The target was the transcription factor Pcc1 from Saccharomycetales.

Target sequence: MATSLPYTLNLSIPFESARQAEIACKTLSPDPILKVNELNVKYSHDSNTLTCAFSGVSDRVIRVAVSNVIDNIKTIIECMDEFDGKEDELFQ

Starting nanobody, numbered sequentially along the chain: QVQLVESGGGLVQPGRSLRLSCAASGYSGPFIRMAWYRQAPGKQRELVASIFSNGNPDYADSVKGRFTISRDNGKNTVYLQMNSLKPEDTAVYYCNVIYLDYWGQGTQVTVSS

Backbone model:
């Protein structure tokens, strides 16, 4: 949660399994460090659900960020449909 | 098995450009998100740029406006165009498929007068 970023929005995306939600979370969260002056996006997963928490300086920044994240989630879902039942092959 | 081969590194003067390539093989499906990381001596490996299979790119603040990531239509190759290179860009550059824990040998980029 960013204290200097007053505009917020949360998305919750259900997946078919906890493994899928975990893979999506890892794919959206590049490794370790995130710092953005005007926008912060945090990804987490719990059970089958991916949560995307946005904090930003304005409504416009949030809208752009949400649109980009939704596009990325669509791409992830499309890939998971192609790999139906084979997700573990990607992480070995 | 997935294999990643980086190329295009070298020694260049500040202000010059380099284009890195990464060829990925051993996988029959689309890679969801491919990325360039770099690691300077004594520092942690850091994300430089990434690109989703739909072409959506993302950049570290330190390279935004100078570096451009792209991928070909076959989705087997990703590129990093590095313009206006600075000495602080000196590092070994690695390509990676995000969420796949496999790293090649990388390609050395050295920016020095």
């Amino acid at each position: 949660m960013a204290t200097s970023l007053p505009y917020t929005l949360n998305l919750s995306i259900p997946f078919e399994s906890a493994r899928q939600a975990e893979i999506a979370c890892k794919t959206l969260s590049p490794d370790p460090i995130l710092k953005v002056n005007e926008l912060n996006v945090k990804y987490s997963h719990d059970s089958n659900t991916l949560t995307c928490a946005f904090s930003g300086v304005s409504d416009r920044v949030i809208r752009v960020a949400v649109s980009n994240v939704i596009d990325n989630i669509k791409t992830i879902i499309e890939c998971m449909d192609e790999f139906d039942g084979k997700e573990d092959e990607l992480f070995q | 098995q997935v294999q990643l081969v980086e190329s295009g590194g070298g020694l260049v003067q500040p202000g010059r450009s380099l284009r890195l390539s990464c060829a990925a093989s051993g996988y029959s499906g689309p890679f969801i998100r491919m990325a360039w990381y770099r690691q300077a001596p004594g520092k942690q490996r850091e994300l430089v740029a990434s690109i989703f299979s739909n072409g959506n790119p993302d950049y570290a603040d330190s390279v935004k406006g100078r570096f451009t990531i792209s991928r070909d239509n076959g989705k087997n190759t990703v590129y990093l165009q590095m313009n206006s290179l600075k000495p602080e860009d000196t590092a070994v550059y690695y390509c990676n498929v995000i969420y796949l824990d496999y790293w090649g040998q990388g390609t050395q980029v050295t920016v020095s007068s």

All structures and binding outcomes described here came from computational prediction, and none was measured.

The first step put serine in place of the binder's Phe52, and computed binding went down steeply. This CDR2 ring had packed against Asn72 and Ile76 in a target helix, whereas the serine variant could not be placed reliably on the target. A small polar side chain probably left too much of that surface uncovered.

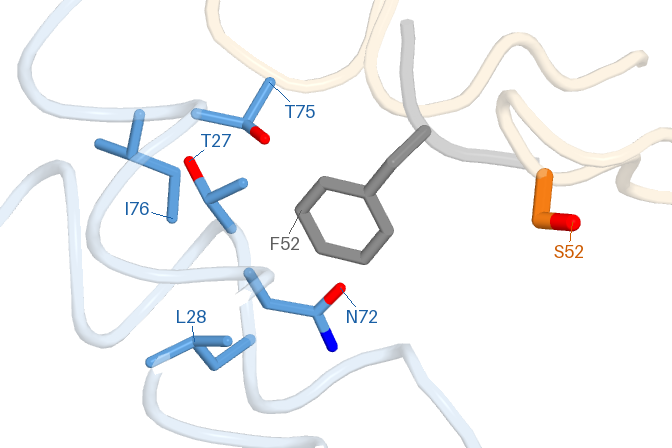
Serine in place of Phe52 near Thr27, Leu28, Asn72 and Ile76, with the old side chain gray, the new one orange and target residues blue. These views use one predicted model apiece and draw its polar contacts as dashes; the text follows the consensus of the predictions, so the two can differ.

Alanine in place of Ile32, in CDR1, ranked higher, and this variant became the parent sequence. Isoleucine had touched the target's Thr27, Ile76 and Cys79, and alanine kept Ile76 and Cys79. Meanwhile, the binder's Pro30 reached target Cys79 and its Phe52 reached target Leu28. Removing bulk may have let these neighbors settle closer to the helices.

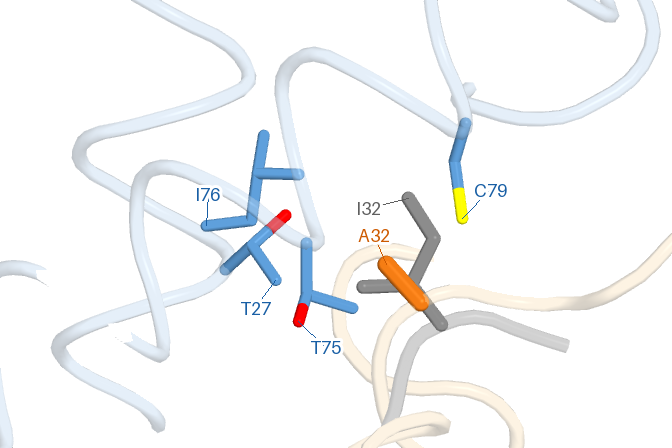
Alanine in place of Ile32, with target Thr27, Thr75, Ile76 and Cys79.

With leucine in place of Ile98, in CDR3, the predicted effect was negative. The side chain moved from the target's Thr27 and Pro30 to Cys79 and Phe83 as the pose shifted. Binder Val2 gained target Leu90 and Ala32 gained target Thr75, but Tyr27 lost Leu90, and the binder's Pro30 and Ala32 both lost Cys79. Moving a branch point apparently cost more CDR1 packing than it repaid.

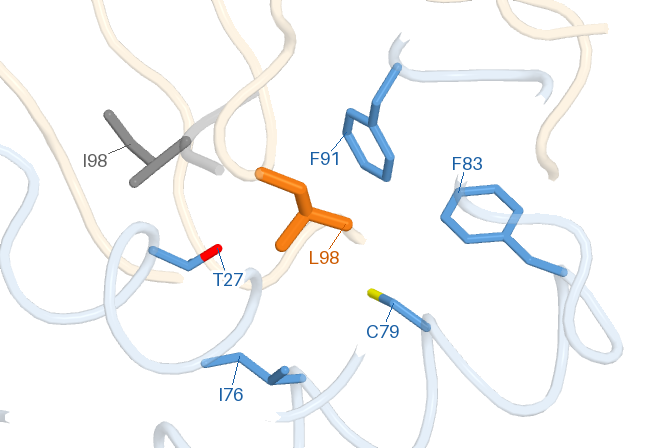
Leucine in place of Ile98, with the old binder laid onto the new pose, near target Thr27, Cys79 and Phe83.

The next step combined aspartate in place of Tyr27, glycine in place of Phe31, lysine in place of Arg33 and aspartate in place of Phe52. It ranked far lower, with no dependable pose. Tyr27 had rested on target Phe83 and Leu90, Phe31 had grazed Cys79 and Leu90, and Arg33 had hydrogen-bonded to the backbone of target Thr27 and Leu28. Replacing aromatic rings with charge or glycine plausibly undid the hydrophobic packing, though no mutation could be singled out.

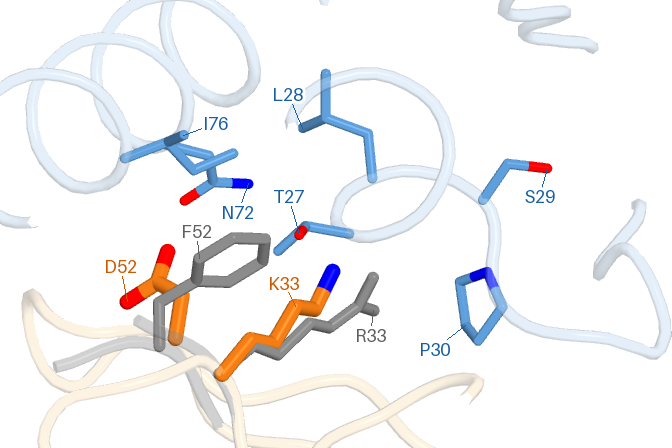
Lysine in place of Arg33 and aspartate in place of Phe52, laid onto the earlier pose, near target Thr27, Leu28, Asn72 and Ile76.

Aspartate in place of Pro30, methionine in place of Phe31, phenylalanine in place of Ala32 and histidine in place of Asn56 together sent computed binding far down. No convincing complex emerged. The binder's Pro30 had packed on target Cys79 and Glu82, and Asn56 had hydrogen-bonded to target Asn72. An acid beside Glu82 and a large ring where alanine had fitted were both plausible liabilities.

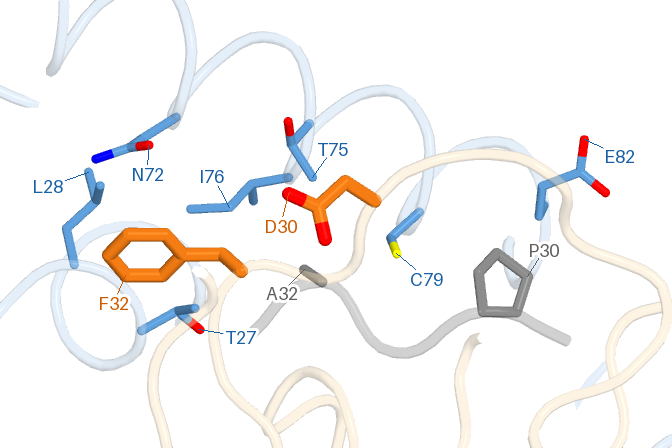
Phenylalanine in place of Ala32 and aspartate in place of Pro30, near target Ile76, Cys79 and Glu82.

Asparagine in place of Asp58, in CDR2, left the ranking about level, and the parent sequence was kept. Aspartate had made no steady contact, while asparagine touched target Pro32. Binder Arg33 also gained a hydrogen bond to the backbone of target Pro30, and Asn56 gained one to target Asn68. These additions brought no evident predicted benefit.

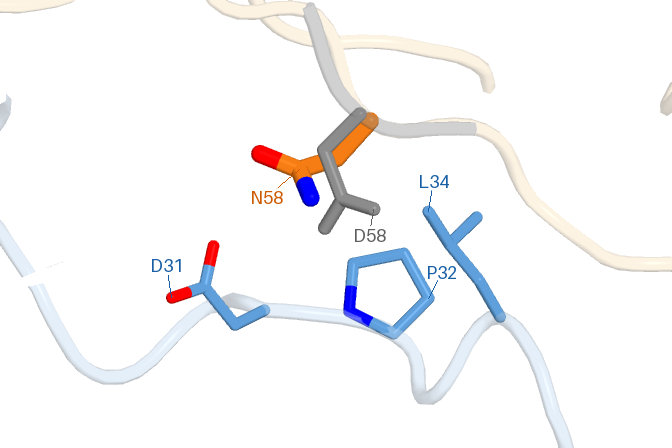
Asparagine in place of Asp58, with target Asp31, Pro32 and Leu34.

A variant carrying isoleucine in place of Tyr27, leucine in place of Phe52, leucine in place of Tyr99 and tryptophan in place of Leu100 ranked much lower. Its position on the target was uncertain. In the parent sequence, Tyr99 had hydrogen-bonded to target Arg19 and packed on Ile23, Lys26 and Phe91, while Leu100 had only brushed target Leu90. Aliphatic side chains may have been poor substitutes for the broad rings, but the mutations were confounded.

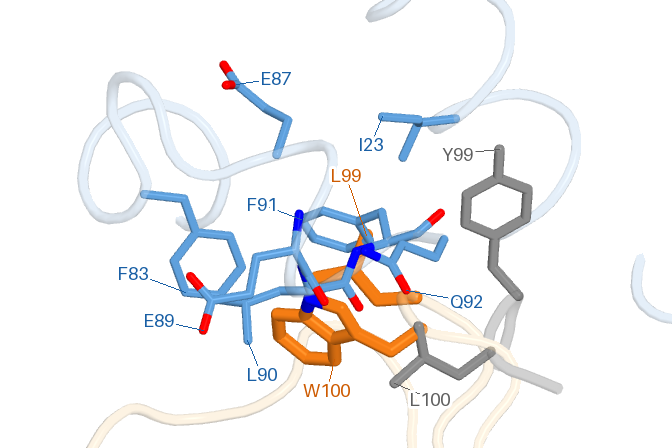
Leucine in place of Tyr99 and tryptophan in place of Leu100, laid onto the earlier pose, near target Ile23, Leu90 and Phe91.

Leucine in place of Phe52, taken alone, had a strongly negative predicted effect. The ring had spanned target Leu28, Asn72 and Ile76, and without it no reliable pose was found. This mutation could therefore have accounted for the preceding result by itself. Together with the serine variant, it suggested that the site needed a large, flat side chain, and that hydrophobicity alone was insufficient.

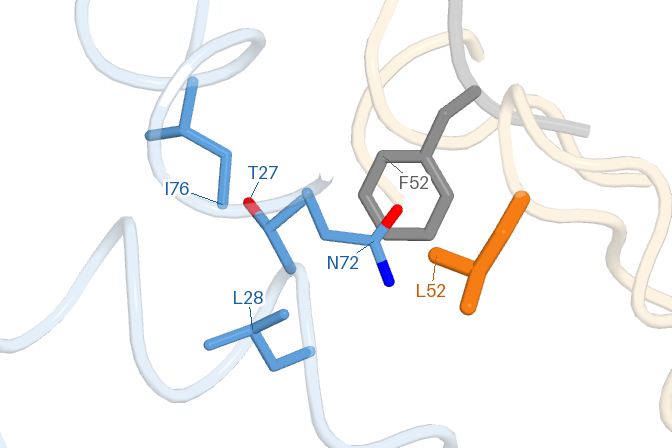
Leucine in place of Phe52, with target Thr27, Leu28, Asn72 and Ile76.

Another step brought asparagine in place of Arg33, tyrosine in place of Phe52, leucine in place of Ile98 and tryptophan in place of Tyr99. Computed binding fell sharply, and the complex could not be modelled with confidence. Asparagine may have been too short to reach the target backbone that Arg33 had bonded to, and Leu98 had already ranked lower alone. Whether position 52 tolerated tyrosine remained open.

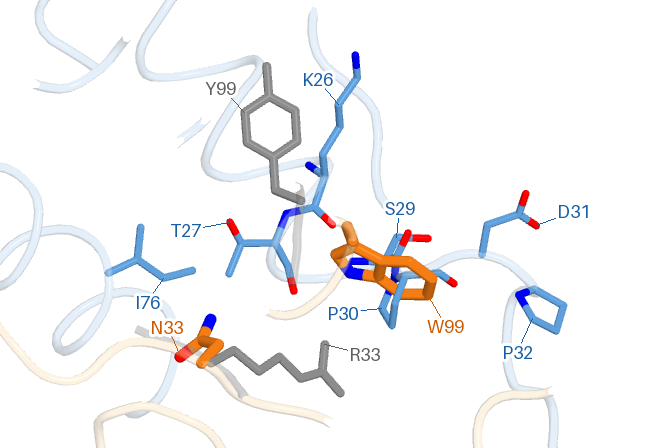
Tryptophan in place of Tyr99 and asparagine in place of Arg33, laid onto the earlier pose, near target Lys26, Thr27 and Pro30.

Isoleucine in place of Ala32, isoleucine in place of Ser53, asparagine in place of Asp58 and leucine in place of Ile98 jointly ranked lower. Ile32 regained target Thr27 and Ile53 packed on Cys79, but Leu98 held only target Pro30 and Asn58 made no lasting contact. The binder's Pro30 lost Cys79, Phe52 lost Leu28, and Asn54 lost a hydrogen bond to the backbone of target Asp71. The packing that had arrived with Ala32 thus vanished, consistent with crowding at that position, although the other mutations may have contributed.

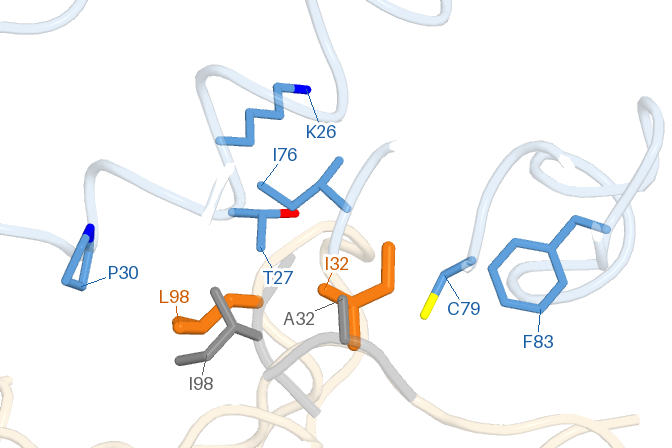
Isoleucine in place of Ala32 and leucine in place of Ile98, near target Thr27, Pro30, Ile76 and Cys79.

For arginine in place of Asp58, the predicted effect was negative. Where aspartate had no stable partner, arginine formed a salt bridge with target Asp31 and a hydrogen bond to Asn68, and binder Tyr27 gained target Lys86. The contacts did not explain the decline, a reminder that a new salt bridge need not raise predicted affinity.

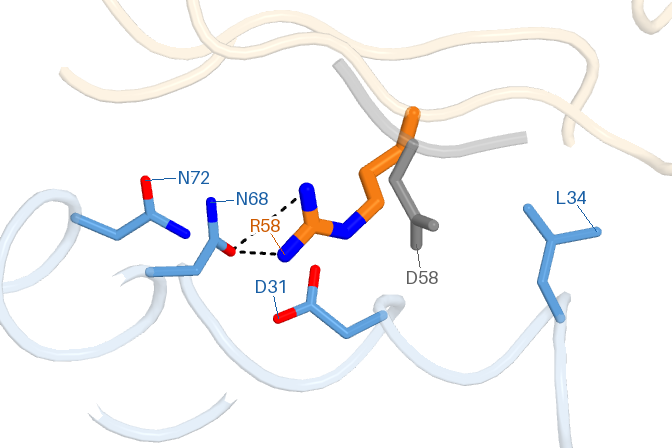
Arginine in place of Asp58, with target Asp31, Leu34, Asn68 and Asn72.

The following step introduced tryptophan in place of Tyr27, tryptophan in place of Phe52, valine in place of Ser53 and methionine in place of Ile98. Computed binding went up, and all four passed into the parent sequence. On the target, Trp27 added Glu82 to Phe83 and Leu90, and Trp52 added Thr27 to Leu28, Asn72 and Ile76. Val53 packed on Thr75, which serine had only skimmed. Met98 lay against Cys79 and Phe83, with its backbone hydrogen-bonded to target Thr27.

The pose shifted, giving binder Val2 packing and a backbone hydrogen bond with target Leu90, and bringing Phe31 onto target Phe91. The binder's Pro30 and Ala32 lost Cys79, and Asn54 lost its bond to Asp71. Broader nonpolar coverage probably outweighed those losses, but the credit belonged to the set.

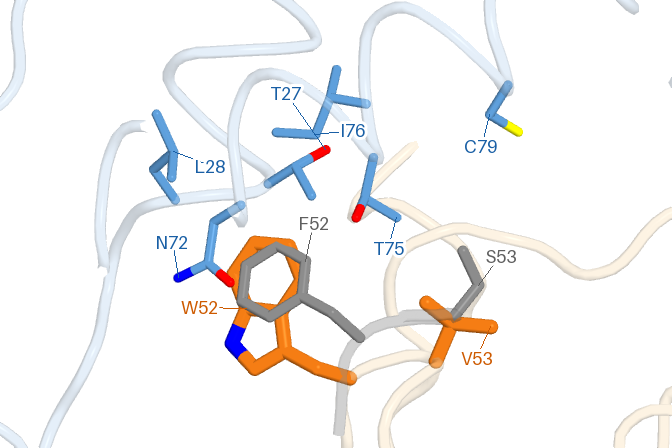
Tryptophan in place of Phe52 and valine in place of Ser53, near target Thr27, Leu28, Asn72, Thr75 and Ile76.

Proline in place of Leu100 ranked far lower. In the new parent sequence this CDR3 leucine had packed against target Ile23 and Phe91, and the proline variant had no trustworthy pose. Proline has less reach, lacks a backbone amide hydrogen and restricts the chain, so it may have both removed packing and distorted the loop.

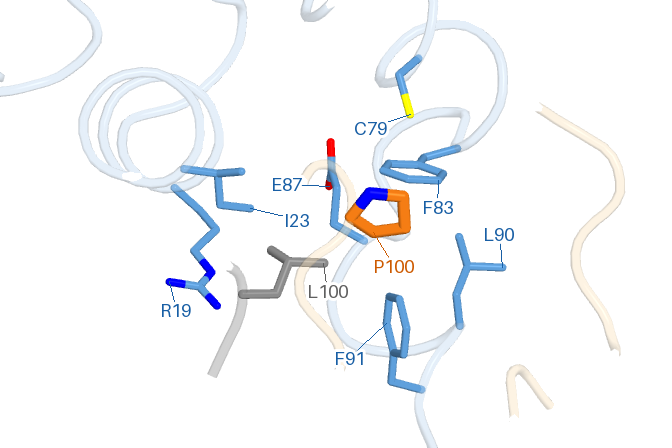
Proline in place of Leu100, laid onto the earlier pose, near target Ile23, Phe83 and Phe91.

Asparagine in place of Ala32, leucine in place of Val53, glutamate in place of Asp58 and proline in place of Tyr59 had a strongly negative predicted effect. No clear binding arrangement remained. Ala32 had sat against target Thr75 and Ile76, and Val53 against Thr75, so larger residues may have crowded that helix. Neither Asp58 nor Tyr59 had steadily touched the target, though proline could have disturbed the binder's own strand.

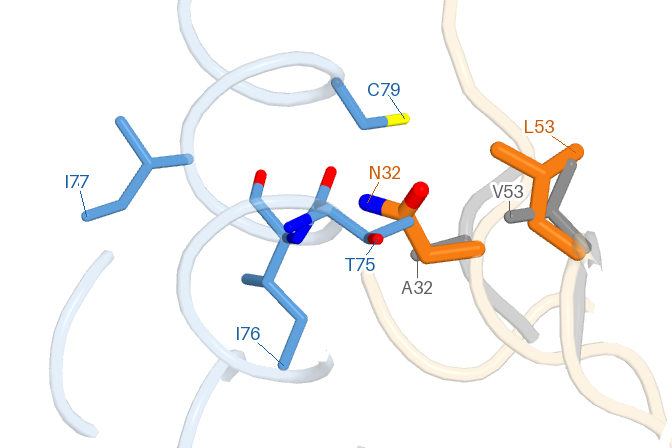
Asparagine in place of Ala32 and leucine in place of Val53, laid onto the earlier pose, near target Thr75, Ile76 and Cys79.

With isoleucine in place of Asp58, computed binding went up, and the mutation joined the parent sequence. Unlike aspartate, isoleucine packed on the target loop at Asp31 and Pro32. Binder Ser50 and Trp52 gained hydrogen bonds to that Asp31, while Arg33 lost its bond to the backbone of target Thr27. Since asparagine had been neutral and arginine unfavorable, albeit in an earlier parent sequence, nonpolar packing seemed a likelier explanation than removal of the negative charge alone.

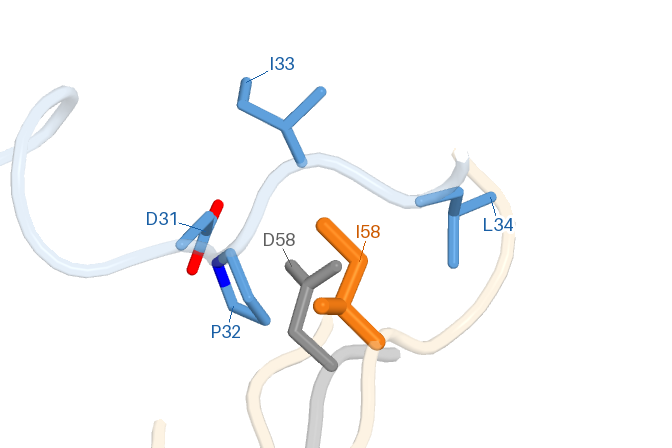
Isoleucine in place of Asp58, with target Asp31, Pro32, Ile33 and Leu34.

Tryptophan in place of Tyr99 ranked lower. Tyrosine had packed on target Lys26, and tryptophan extended this to Ile23, Phe83 and Phe91, but binder Phe31 lost its contact with Phe83. The larger ring may have competed with Phe31 for the same surface.

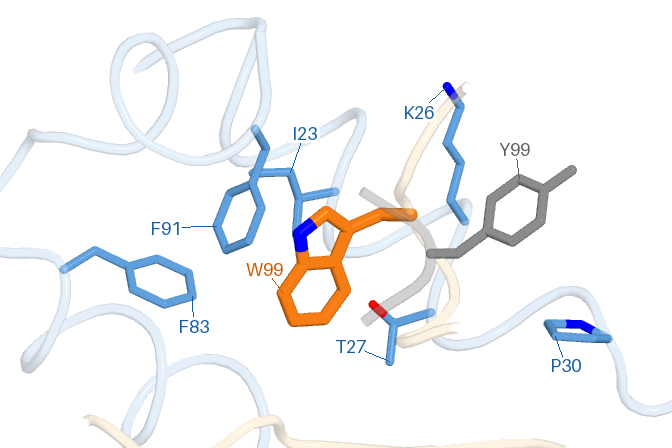
Tryptophan in place of Tyr99, with target Ile23, Lys26, Phe83 and Phe91.

The best design overall carried Trp27, Ala32, Trp52, Val53, Ile58 and Met98. It ranked far higher than the starting nanobody, and its interface was predicted with moderate confidence.

Final sequence: QVQLVESGGGLVQPGRSLRLSCAASGWSGPFARMAWYRQAPGKQRELVASIWVNGNPIYADSVKGRFTISRDNGKNTVYLQMNSLKPEDTAVYYCNVMYLDYWGQGTQVTVSS

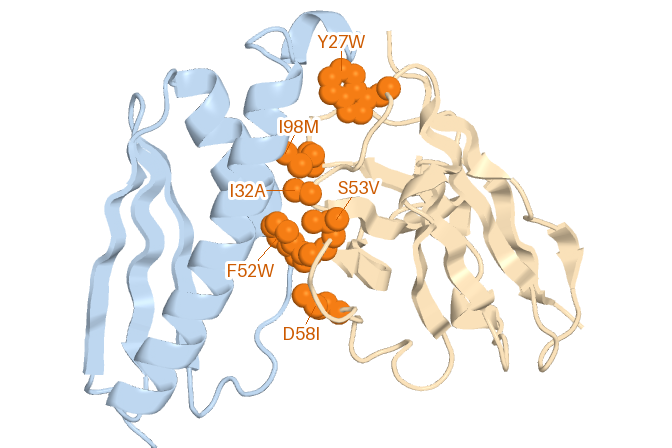
The final complex, with the target pale blue, the binder pale orange and side chains that differ from the start as orange spheres.

The predictions favored a largely hydrophobic interface centered on a big aromatic ring at binder position 52, covering target Thr27, Leu28, Asn72 and Ile76. Nearby, they favored a small residue at 32 and a compact nonpolar one at 58, against the target's Asp31 and Pro32. The target patch formed by Phe83, Leu90 and Phe91 was covered by the binder's Val2, Trp27, Phe31, Met98, Leu100 and Tyr102. Binder Val53 covered Thr75, though it, like the two tryptophans and Met98, was only ever introduced in combination.

Polar contacts in the best model gathered at target Asp31, which met binder Arg33, Ser50 and Trp52, and at target Lys26, which paired with binder Asp101 and packed against Tyr99. The predictions argued against small or aliphatic residues at binder position 52, added bulk at 32, arginine at 58, leucine at 98, tryptophan at 99 and proline at 100. They appeared to favor side chains that covered the target while leaving their neighbors room to pack.